User: The target is a bacterial 8-oxo-dGTP diphosphatase: MEKFAIPCVAAIIEKIINNEKYILIQTRQKENGAETNGMLEVPAGKIREYENIFEALRREVREETGLTITKILGEDKKISNLIKGNEVISYTPYCITQNLSGAYSIILNTFLCEAEGELLTETNESQNIHWIKIEELKKILKNNPEKIFLLHINALQKYLGI

The starting antibody Fv is: VH: QVQLVQSGAEVKKPGASVKVSCKGSGYTFIFYLIHWVRQAPGQRLEWIGEINPDFGVTKYNQKFKGRVTLTVDISASTAYMELSSLRSEDTAVYYCARVGSLLTLELDIWGQGTLVTVSS VL: DVVMTQSPLSLPVTPGEPASISCRSSQSLLENYYPPRLNWYLQKPGQSPQLLIYGADYRESGVPDRFSGSGSGTDFTLKISRVEAEDVGVYYCMQIRHDPYTFGQGTKVEIK

Folding the sequences together gives this model.
């Protein structure tokens, strides 16, 4: 039986605290996550069948973090058509990442976002949900990139300009 | 539902001070920067400064530094601009505006404006 | 200070015609990995400014699709594909890359 890559979304959620820029990060905790558990990640999840990708992003962020997205960069450029009951949308994520090897096959659509609300303390799939200063995250990516879940590294390097 | 409502028009003499209020409603006040912008009669818009309500951190256009003070009252969801040592050229409509997104820094919601007239 | 130069300063149009407004910045408005730091506002007669375009080419929610923005770096354009009577007013570009933030002179669009 032919297997296909799994479409996913991820959120780089930006916030300013004391005029310093932060993003939301969490510690990965999956039941079957073995080697990847304990790695740092941004909120992410699978797109459901026929689910609008922006709604998938809002749903995953709400479920994993408790936050409500207030802005998704690129959503205002989406193109929508409804022709004879067939709805399509076209969009451009901030970054698309695909792994070409490993235990799973993912196409990850990463978006820059802002959100508001109160953070959850933990969920079934993540813990230690917190705001990290981008300068600290730059240091981690430069010195210890293995601490970051692999599928997020390229998009975060793009975001941080490194 | 998201709106910024400013205090009413003011008439001042040269050398006085004016304090304009800007009350936000329909959103969480501390999550959004507030900018102040003015427009003298027949002139272009001019940026005065910005304030981050969460910690009261300010940035001022150098042109106004020393004469302008931006503050917030978080409990009242209200930003204030005080301009001192008024001159006739300070006659303008003063606007507050909210930054809608830190990703793109757009002023998405504007107050209705407050006319400040400085005349002897 | 970054000088924002709009052209033309006055733009009489016939309803249904396209309109194009240029905005040039004295310095680059790029900030790595973000949209250009350039926004467009419309000030209708007697009203506060309203946001039309942000990040050079993102249309604000509720703004008609006849409005579009383009450009990067120092040269930017606002286009109205078919001007309507409600589009009259003064259009401003604003840069938010360099302190202090500055506006263009404004372009007055009016029906001839």
């Amino acid at each position: 039986m032919e297997k296909f890559a799994i479409p996913c979304v991820a959120a780089i959620i930006e916030k300013i605290i004391n005029n310093e820029k932060y993003i939301l990060i969490q510690t990965r905790q999956k039941e079957n996550g073995a080697e990847t558990n304990g790695m740092l990640e941004v909120p992410a999840g699978k797109i459901r069948e026929y689910e609008n990708i922006f709604e998938a992003l809002r749903r995953e962020v709400r479920e994993e973090t408790g936050l409500t997205i207030t802005k998704i960069l690129g959503e205002d450029k989406k193109i929508s058509n409804l022709i004879k009951g067939n709805e399509v949308i076209s969009y451009t994520p901030y970054c698309i990442t695909q792994n070409l090897s490993g235990a799973y096959s993912i196409i990850l659509n990463t978006f820059l976002c802002e959100a508001e609300g109160e953070l959850l303390t933990e969920t079934n799939e993540s813990q230690n949900i917190h705001w990290i200063k981008i300068e600290e995250l730059k240091k981690i990516l430069k010195n210890n990139p293995e601490k970051i879940f692999l599928l997020h590294i390229n998009a975060l390097q793009k975001y941080l300009g490194i | 539902q998201v709106q910024l409502v400013q205090s009413g028009a003011e008439v001042k003499k040269p050398g006085a001070s004016v304090k304009v209020s800007c009350k936000g409603s329909g959103y969480t006040f501390i999550f959004y920067l507030i900018h102040w912008v003015r427009q003298a009669p027949g002139q272009r818009l001019e940026w005065i400064g910005e304030i981050n309500p969460d910690f009261g951190v300010t940035k001022y256009n150098q042109k106004f530094k020393g004469r302008v003070t931006l503050t917030v009252d978080i409990s009242a969801s209200t930003a204030y601009m005080e301009l001192s040592s008024l001159r006739s050229e300070d006659t303008a409509v003063y606007y507050c505006a909210r930054v809608g997104s830190l990703l793109t820094l757009e002023l998405d919601i504007w107050g209705q404006g407050t006319l400040v007239t400085v005349s002897s | 200070d970054v000088v924002m130069t709009q052209s033309p300063l006055s733009l009489p149009v016939t309803p249904g015609e396209p309109a194009s407004i240029s905005c040039r910045s004295s310095q680059s408005l790029l900030e790595n990995y973000y949209p250009p730091r350039l926004n467009w506002y419309l000030q209708k007669p007697g009203q506060s400014p309203q946001l039309l375009i942000y990040g050079a080419d993102y249309r604000e929610s509720g703004v008609p699709d006849r409005f579009s923005g383009s450009g990067s770096g120092t040269d930017f354009t606002l286009k109205i594909s078919r001007v309507e009577a409600e589009d009259v007013g003064v259009y401003y570009c604003m840069q938010i890359r360099h302190d202090p933030y500055t506006f263009g002179q404004g372009t007055k669009v009016e029906i001839k």

Where is the site?

Model: It centers on the target's strand residues Glu14 to Ile17, Lys21, Lys71, Tyr94, Leu112 to Glu114 and Glu116. Loops add Asn18, Asn19, Leu73 and Gly117, and helices add Asp76, Lys77 and Tyr159.

Binder residues are marked HC (heavy chain) or LC (light chain) and numbered sequentially along each chain; unmarked residues are the target's. Each variant is compared with the parent, the best design so far. All structures and binding effects here are computed, not measured.

User: What does HC p.Tyr32Lys/p.Val57Asp do?

Model: It gives a large predicted gain and becomes the parent. The starting design cannot be placed reliably on the target. Now HC Lys32 in CDR-H1 forms a salt bridge with Glu116, while HC Asp57 in CDR-H2 rests against Asn18 and Asn19 and hydrogen-bonds to the Asn19 backbone. Both suit these polar surroundings, but neither can be credited alone.

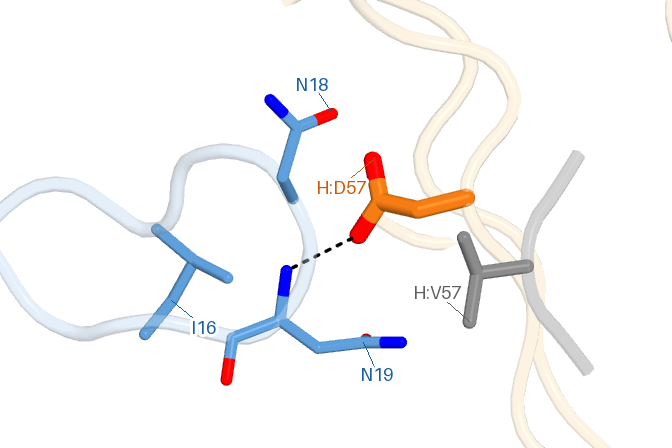
HC p.Val57Asp near Ile16, Asn18 and Asn19, with the old side chain gray, the new one orange and target residues blue. In every panel, a dashed line is a polar contact in that particular model; the text counts only contacts that most of the models share.

User: And HC p.Leu102Phe, in CDR-H3?

Model: It ranks lower. Like leucine, phenylalanine touches Ile16 and Glu114 and bonds to Glu114 through its backbone, but it loses Lys15. HC Phe55 also leaves Lys15, and HC Leu103 leaves Leu73. The flat ring probably fits these strands less well.

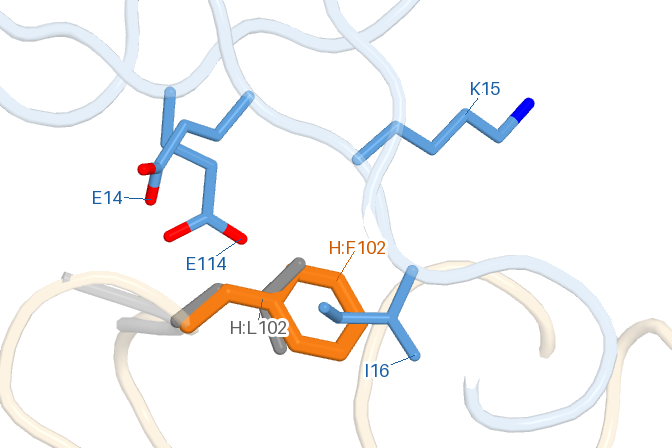
HC p.Leu102Phe beside Glu14, Lys15, Ile16 and Glu114.

User: What about HC p.Thr104Val in the same loop?

Model: That is a large predicted loss. Threonine only grazes Lys71 and Leu73, yet the valine variant has no dependable placement. Such light contacts do not explain why trading a hydroxyl for a methyl costs so much.

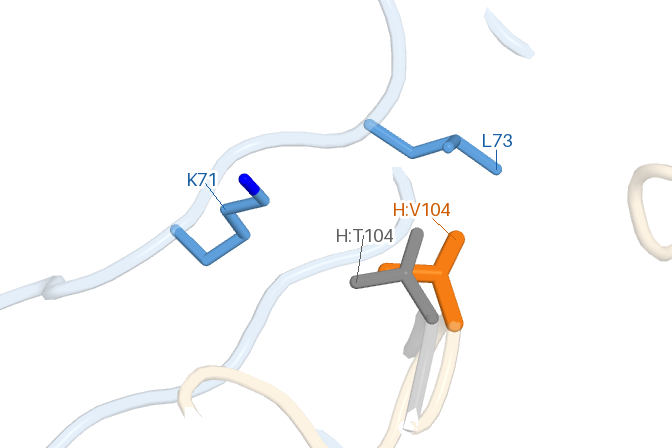
HC p.Thr104Val with Lys71 and Leu73.

User: How does HC p.Leu102Ile fare?

Model: The modelled interaction gets much stronger, making this the parent. Isoleucine keeps leucine's contacts and backbone hydrogen bond and also reaches Glu14, although HC Leu103 loses Leu73. Branching closer to the backbone may suit the shape of the strands.

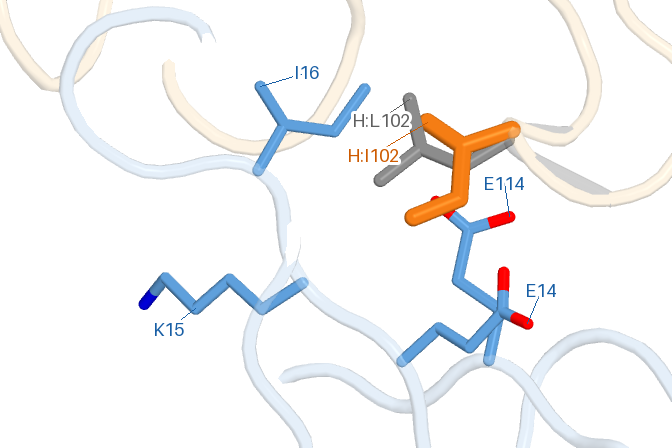
HC p.Leu102Ile against Glu14, Lys15, Ile16 and Glu114.

User: What happens with HC p.Asp57Pro?

Model: It ranks far lower. Aspartate's hold on Asn18 and Asn19 goes, and proline finds no lasting partner. HC Asn52 loses its hydrogen bond to the Ile16 backbone, and Lys15 loses its salt bridge with HC Asp54 and its contact with HC Phe55. LC Tyr58 newly touches Leu73. Proline's constrained backbone plausibly distorts CDR-H2.

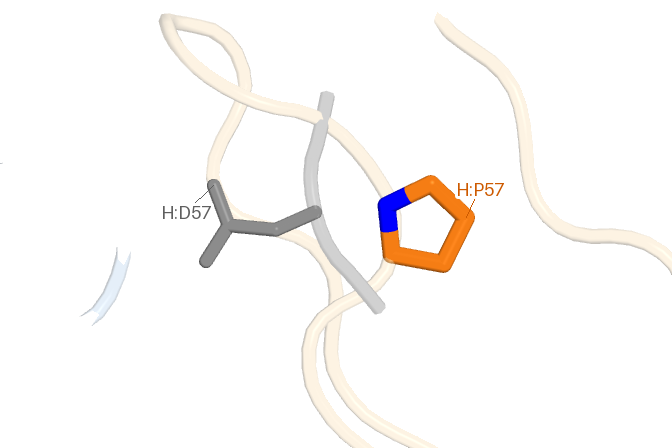
HC p.Asp57Pro, with the old binder laid onto the new pose and no target residue near enough to draw.

User: And HC p.Ile102His?

Model: It is computed to be strongly unfavorable. Histidine adds hydrogen bonds to Glu114 and the Glu14 backbone, LC Glu31 gains a salt bridge with Lys21, and LC Tyr34 settles against Lys21 and Leu112. However, HC position 102 loses Lys15, and the links from HC Asn52, HC Asp54 and HC Phe55 to Ile16 and Lys15 break. Aliphatic fit seems to matter more here than extra hydrogen bonds.

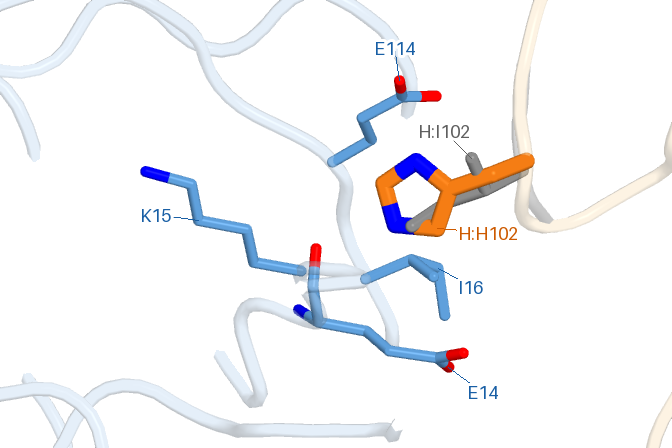
HC p.Ile102His among Glu14, Lys15, Ile16 and Glu114.

User: What does HC p.Phe31Asn do in CDR-H1?

Model: It ranks about level, so the parent stays. Phenylalanine lies against Glu116 and Gly117. Asparagine touches only Glu116 and hydrogen-bonds to it, while HC Lys32 loses its salt bridge there. These changes may cancel.

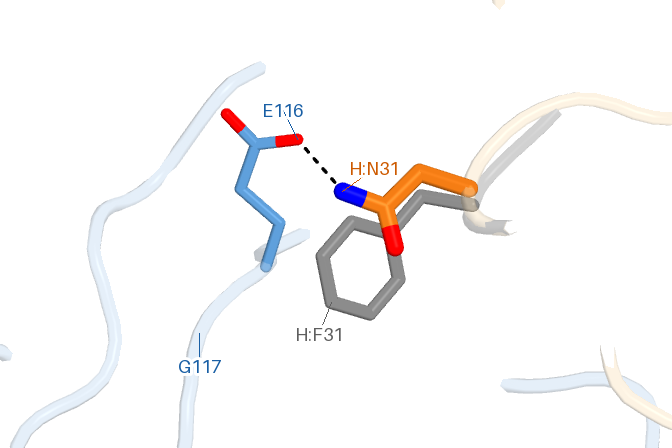
HC p.Phe31Asn beside Glu116 and Gly117.

User: How about LC p.Tyr34Phe, in CDR-L1?

Model: The modelled interaction gets weaker. Tyrosine hydrogen-bonds to Glu14 and Lys21; without the hydroxyl, the ring lies against Leu112 and Tyr159 instead. LC Asn32 gains a bond to the Tyr159 backbone, but LC Arg37 nears the similarly charged Lys21. The hydroxyl probably anchors this loop to the charged pair.

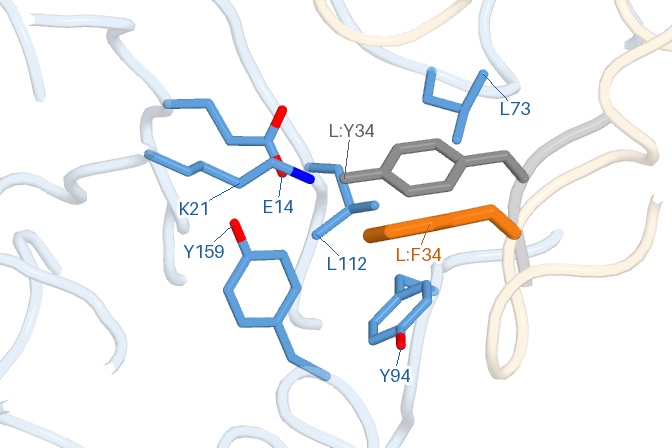
LC p.Tyr34Phe with Glu14, Lys21, Leu112 and Tyr159.

User: What comes of HC p.Ser101Arg, in CDR-H3?

Model: A large predicted loss. Serine sits against Lys71 and hydrogen-bonds to Glu114, whereas arginine leaves the complex without a trustworthy pose. Its bulk may be too much for this spot.

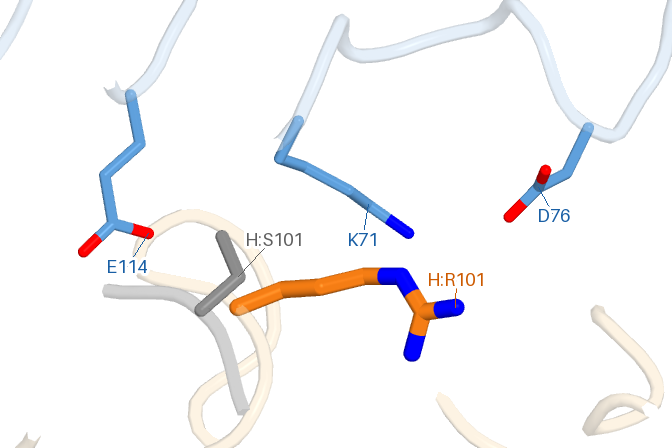
HC p.Ser101Arg laid onto the parent's pose, near Lys71, Asp76 and Glu114.

User: And HC p.Asp57Ser/LC p.Tyr54Asp?

Model: The pair is computed to be unfavorable. HC Ser57 keeps Asn18 but lets go of Asn19. In the framework, LC Tyr54 hydrogen-bonds to Lys71 and Asp76, while the shorter aspartate makes no consistent contact. LC Tyr58 also loses Lys77, though HC Leu103 regains Leu73. Either substitution, or both, could be responsible.

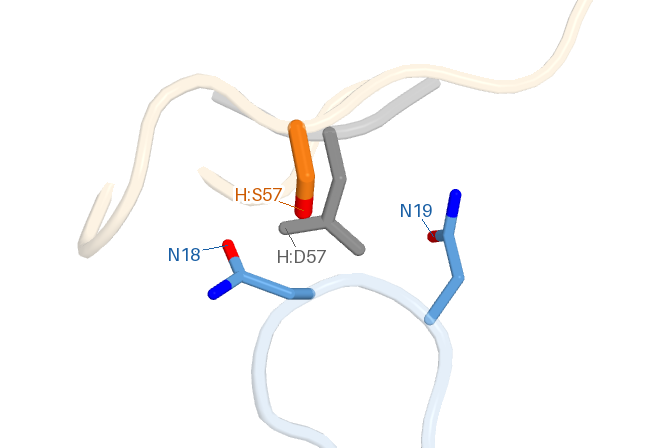
HC p.Asp57Ser next to Asn18 and Asn19.

User: What about LC p.Tyr33His, in CDR-L1?

Model: It ranks higher and is carried forward as the parent. Tyrosine touches Tyr94 and Lys158; histidine keeps Tyr94 and exchanges Lys158 for Leu112 and Tyr159. The backbone of LC Asp57 also gains a hydrogen bond to Lys77. The smaller ring may nestle better into this largely hydrophobic patch.

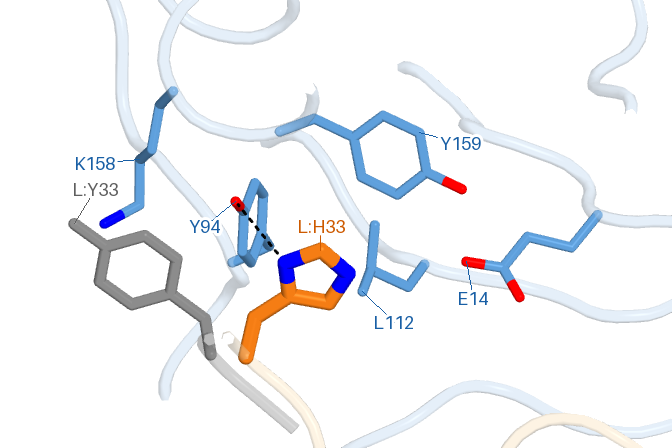
LC p.Tyr33His among Tyr94, Leu112, Lys158 and Tyr159.

User: How does HC p.Phe31Asn fare on this parent?

Model: It is again computed to be roughly neutral and is not kept. A hydrogen bond to Glu116 once more replaces the Gly117 contact and the HC Lys32 salt bridge.

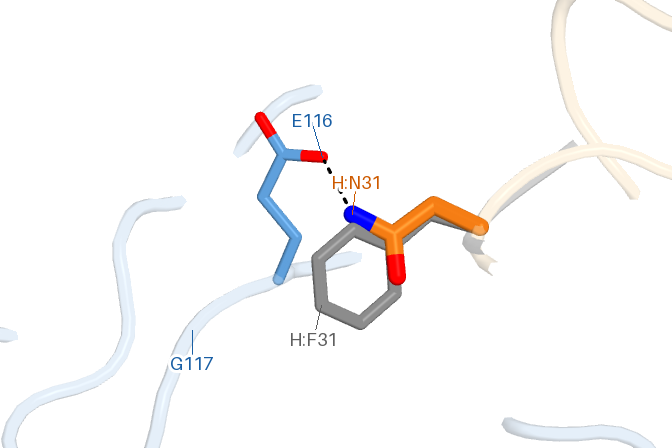
HC p.Phe31Asn with Glu116 and Gly117.

User: And HC p.Ser101Lys?

Model: The modelled interaction gets much weaker. Lysine touches Thr70, Lys71 and Glu114 but lacks serine's hydrogen bond. HC Leu103 gains a backbone bond to Glu114, yet HC Phe31 loses Gly117, HC Phe55 loses Lys15 and HC Lys59 loses Asn19. The longer side chain may nudge the heavy chain out of place.

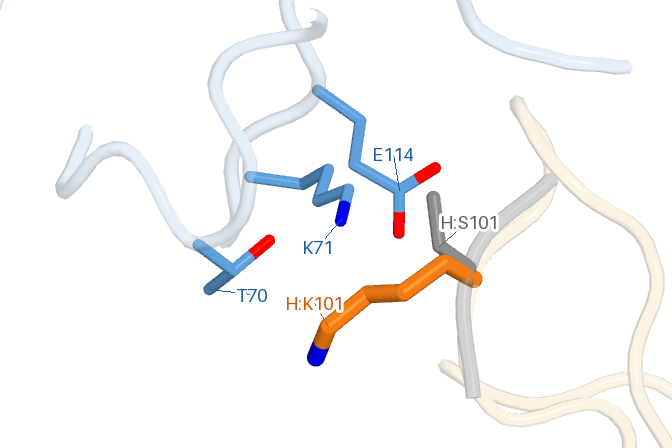
HC p.Ser101Lys near Thr70, Lys71 and Glu114.

User: What does HC p.Ser101Trp do?

Model: It ranks far lower. Serine's bond to Glu114 is given up, and no reliable pose emerges. Since tryptophan is uncharged, size is the likeliest problem it shares with arginine and lysine.

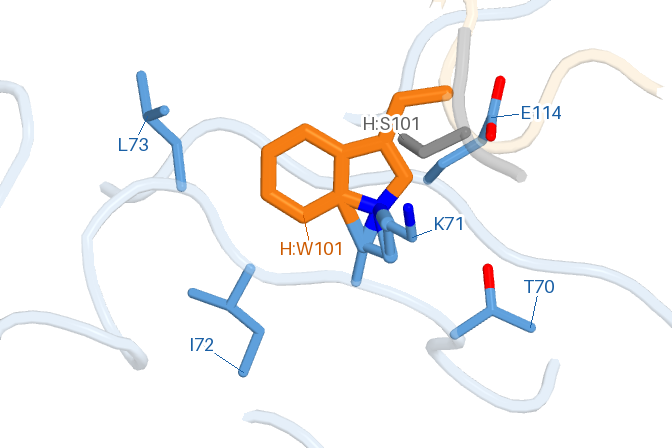
HC p.Ser101Trp with Thr70, Lys71, Ile72, Leu73 and Glu114.

User: What about HC p.Asp57Pro on the current parent?

Model: It is again a large predicted loss. Proline releases Asn18 and Asn19, and the same CDR-H2 links to Lys15 and Ile16 disappear. LC His33 bonds to the Tyr159 backbone, and LC Tyr34 and LC Tyr54 lean on Lys21 and Lys71 respectively, apparently without compensating.

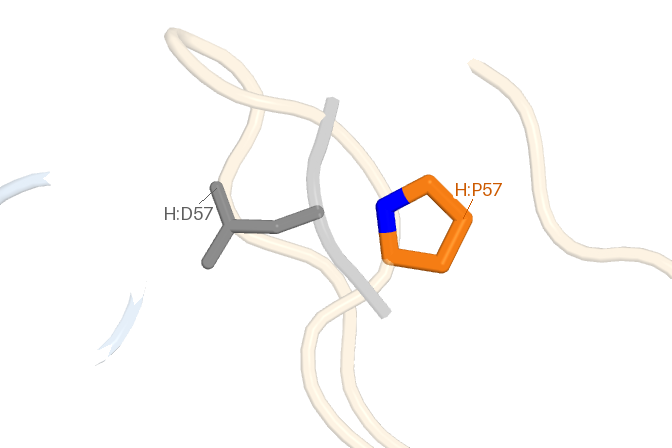
HC p.Asp57Pro, with the old binder superimposed on the new pose and no target residue within drawing range.

User: And LC p.Tyr34Arg?

Model: It is computed to be unfavorable. Arginine replaces tyrosine's hydrogen bonds with a salt bridge to Glu14, but both it and LC Arg37 sit near the positive Lys21. LC His33 slips from Leu112 and Tyr159 to Lys158, and HC Lys59 loses Asn19. As with phenylalanine, the likely problem is the missing hydroxyl, which can serve both charges.

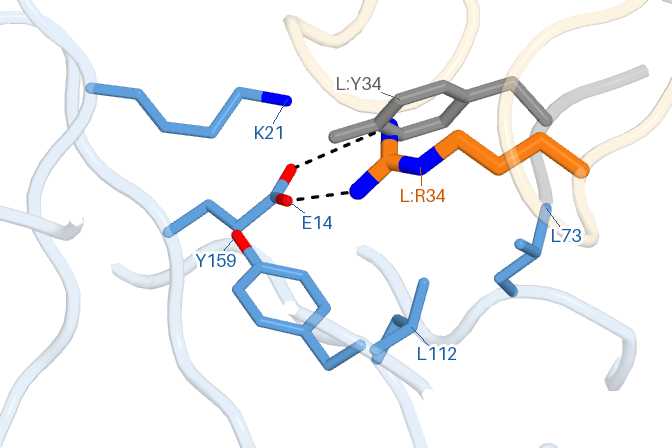
LC p.Tyr34Arg near Glu14, Lys21, Leu112 and Tyr159.

User: Which design ranks highest overall?

Model: The one carrying HC p.Tyr32Lys/p.Val57Asp/p.Leu102Ile and LC p.Tyr33His, a large predicted gain over the start with a confidently modelled interface: VH: QVQLVQSGAEVKKPGASVKVSCKGSGYTFIFKLIHWVRQAPGQRLEWIGEINPDFGDTKYNQKFKGRVTLTVDISASTAYMELSSLRSEDTAVYYCARVGSILTLELDIWGQGTLVTVSS VL: DVVMTQSPLSLPVTPGEPASISCRSSQSLLENHYPPRLNWYLQKPGQSPQLLIYGADYRESGVPDRFSGSGSGTDFTLKISRVEAEDVGVYYCMQIRHDPYTFGQGTKVEIK

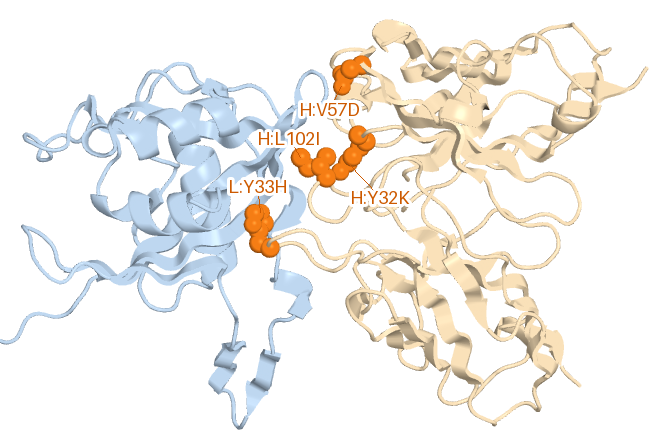
The final complex, with the target pale blue, the binder pale orange and side chains that differ from the start as orange spheres.

User: What does this target want from a binder?

Model: At the central strands, the predictions favor a small hydrogen-bonding serine at HC 101, facing Glu114, and a branched aliphatic isoleucine at HC 102, across Glu14 to Ile16. They favor HC Lys32 and HC Asp57, introduced together, facing Glu116 and Asn19, with the rest of CDR-H2 holding Lys15 and Ile16. HC 31 accepts phenylalanine or asparagine.

In the light chain, they favor a compact histidine at LC 33 and a tyrosine at LC 34 to bridge Glu14 and Lys21. LC Tyr54 may matter too, though it changes only within a pair.

They disfavor bulk at HC 101, rings at HC 102, valine at HC 104, proline at HC 57 and loss of the LC Tyr34 hydroxyl, even where a substitution adds a hydrogen bond or salt bridge.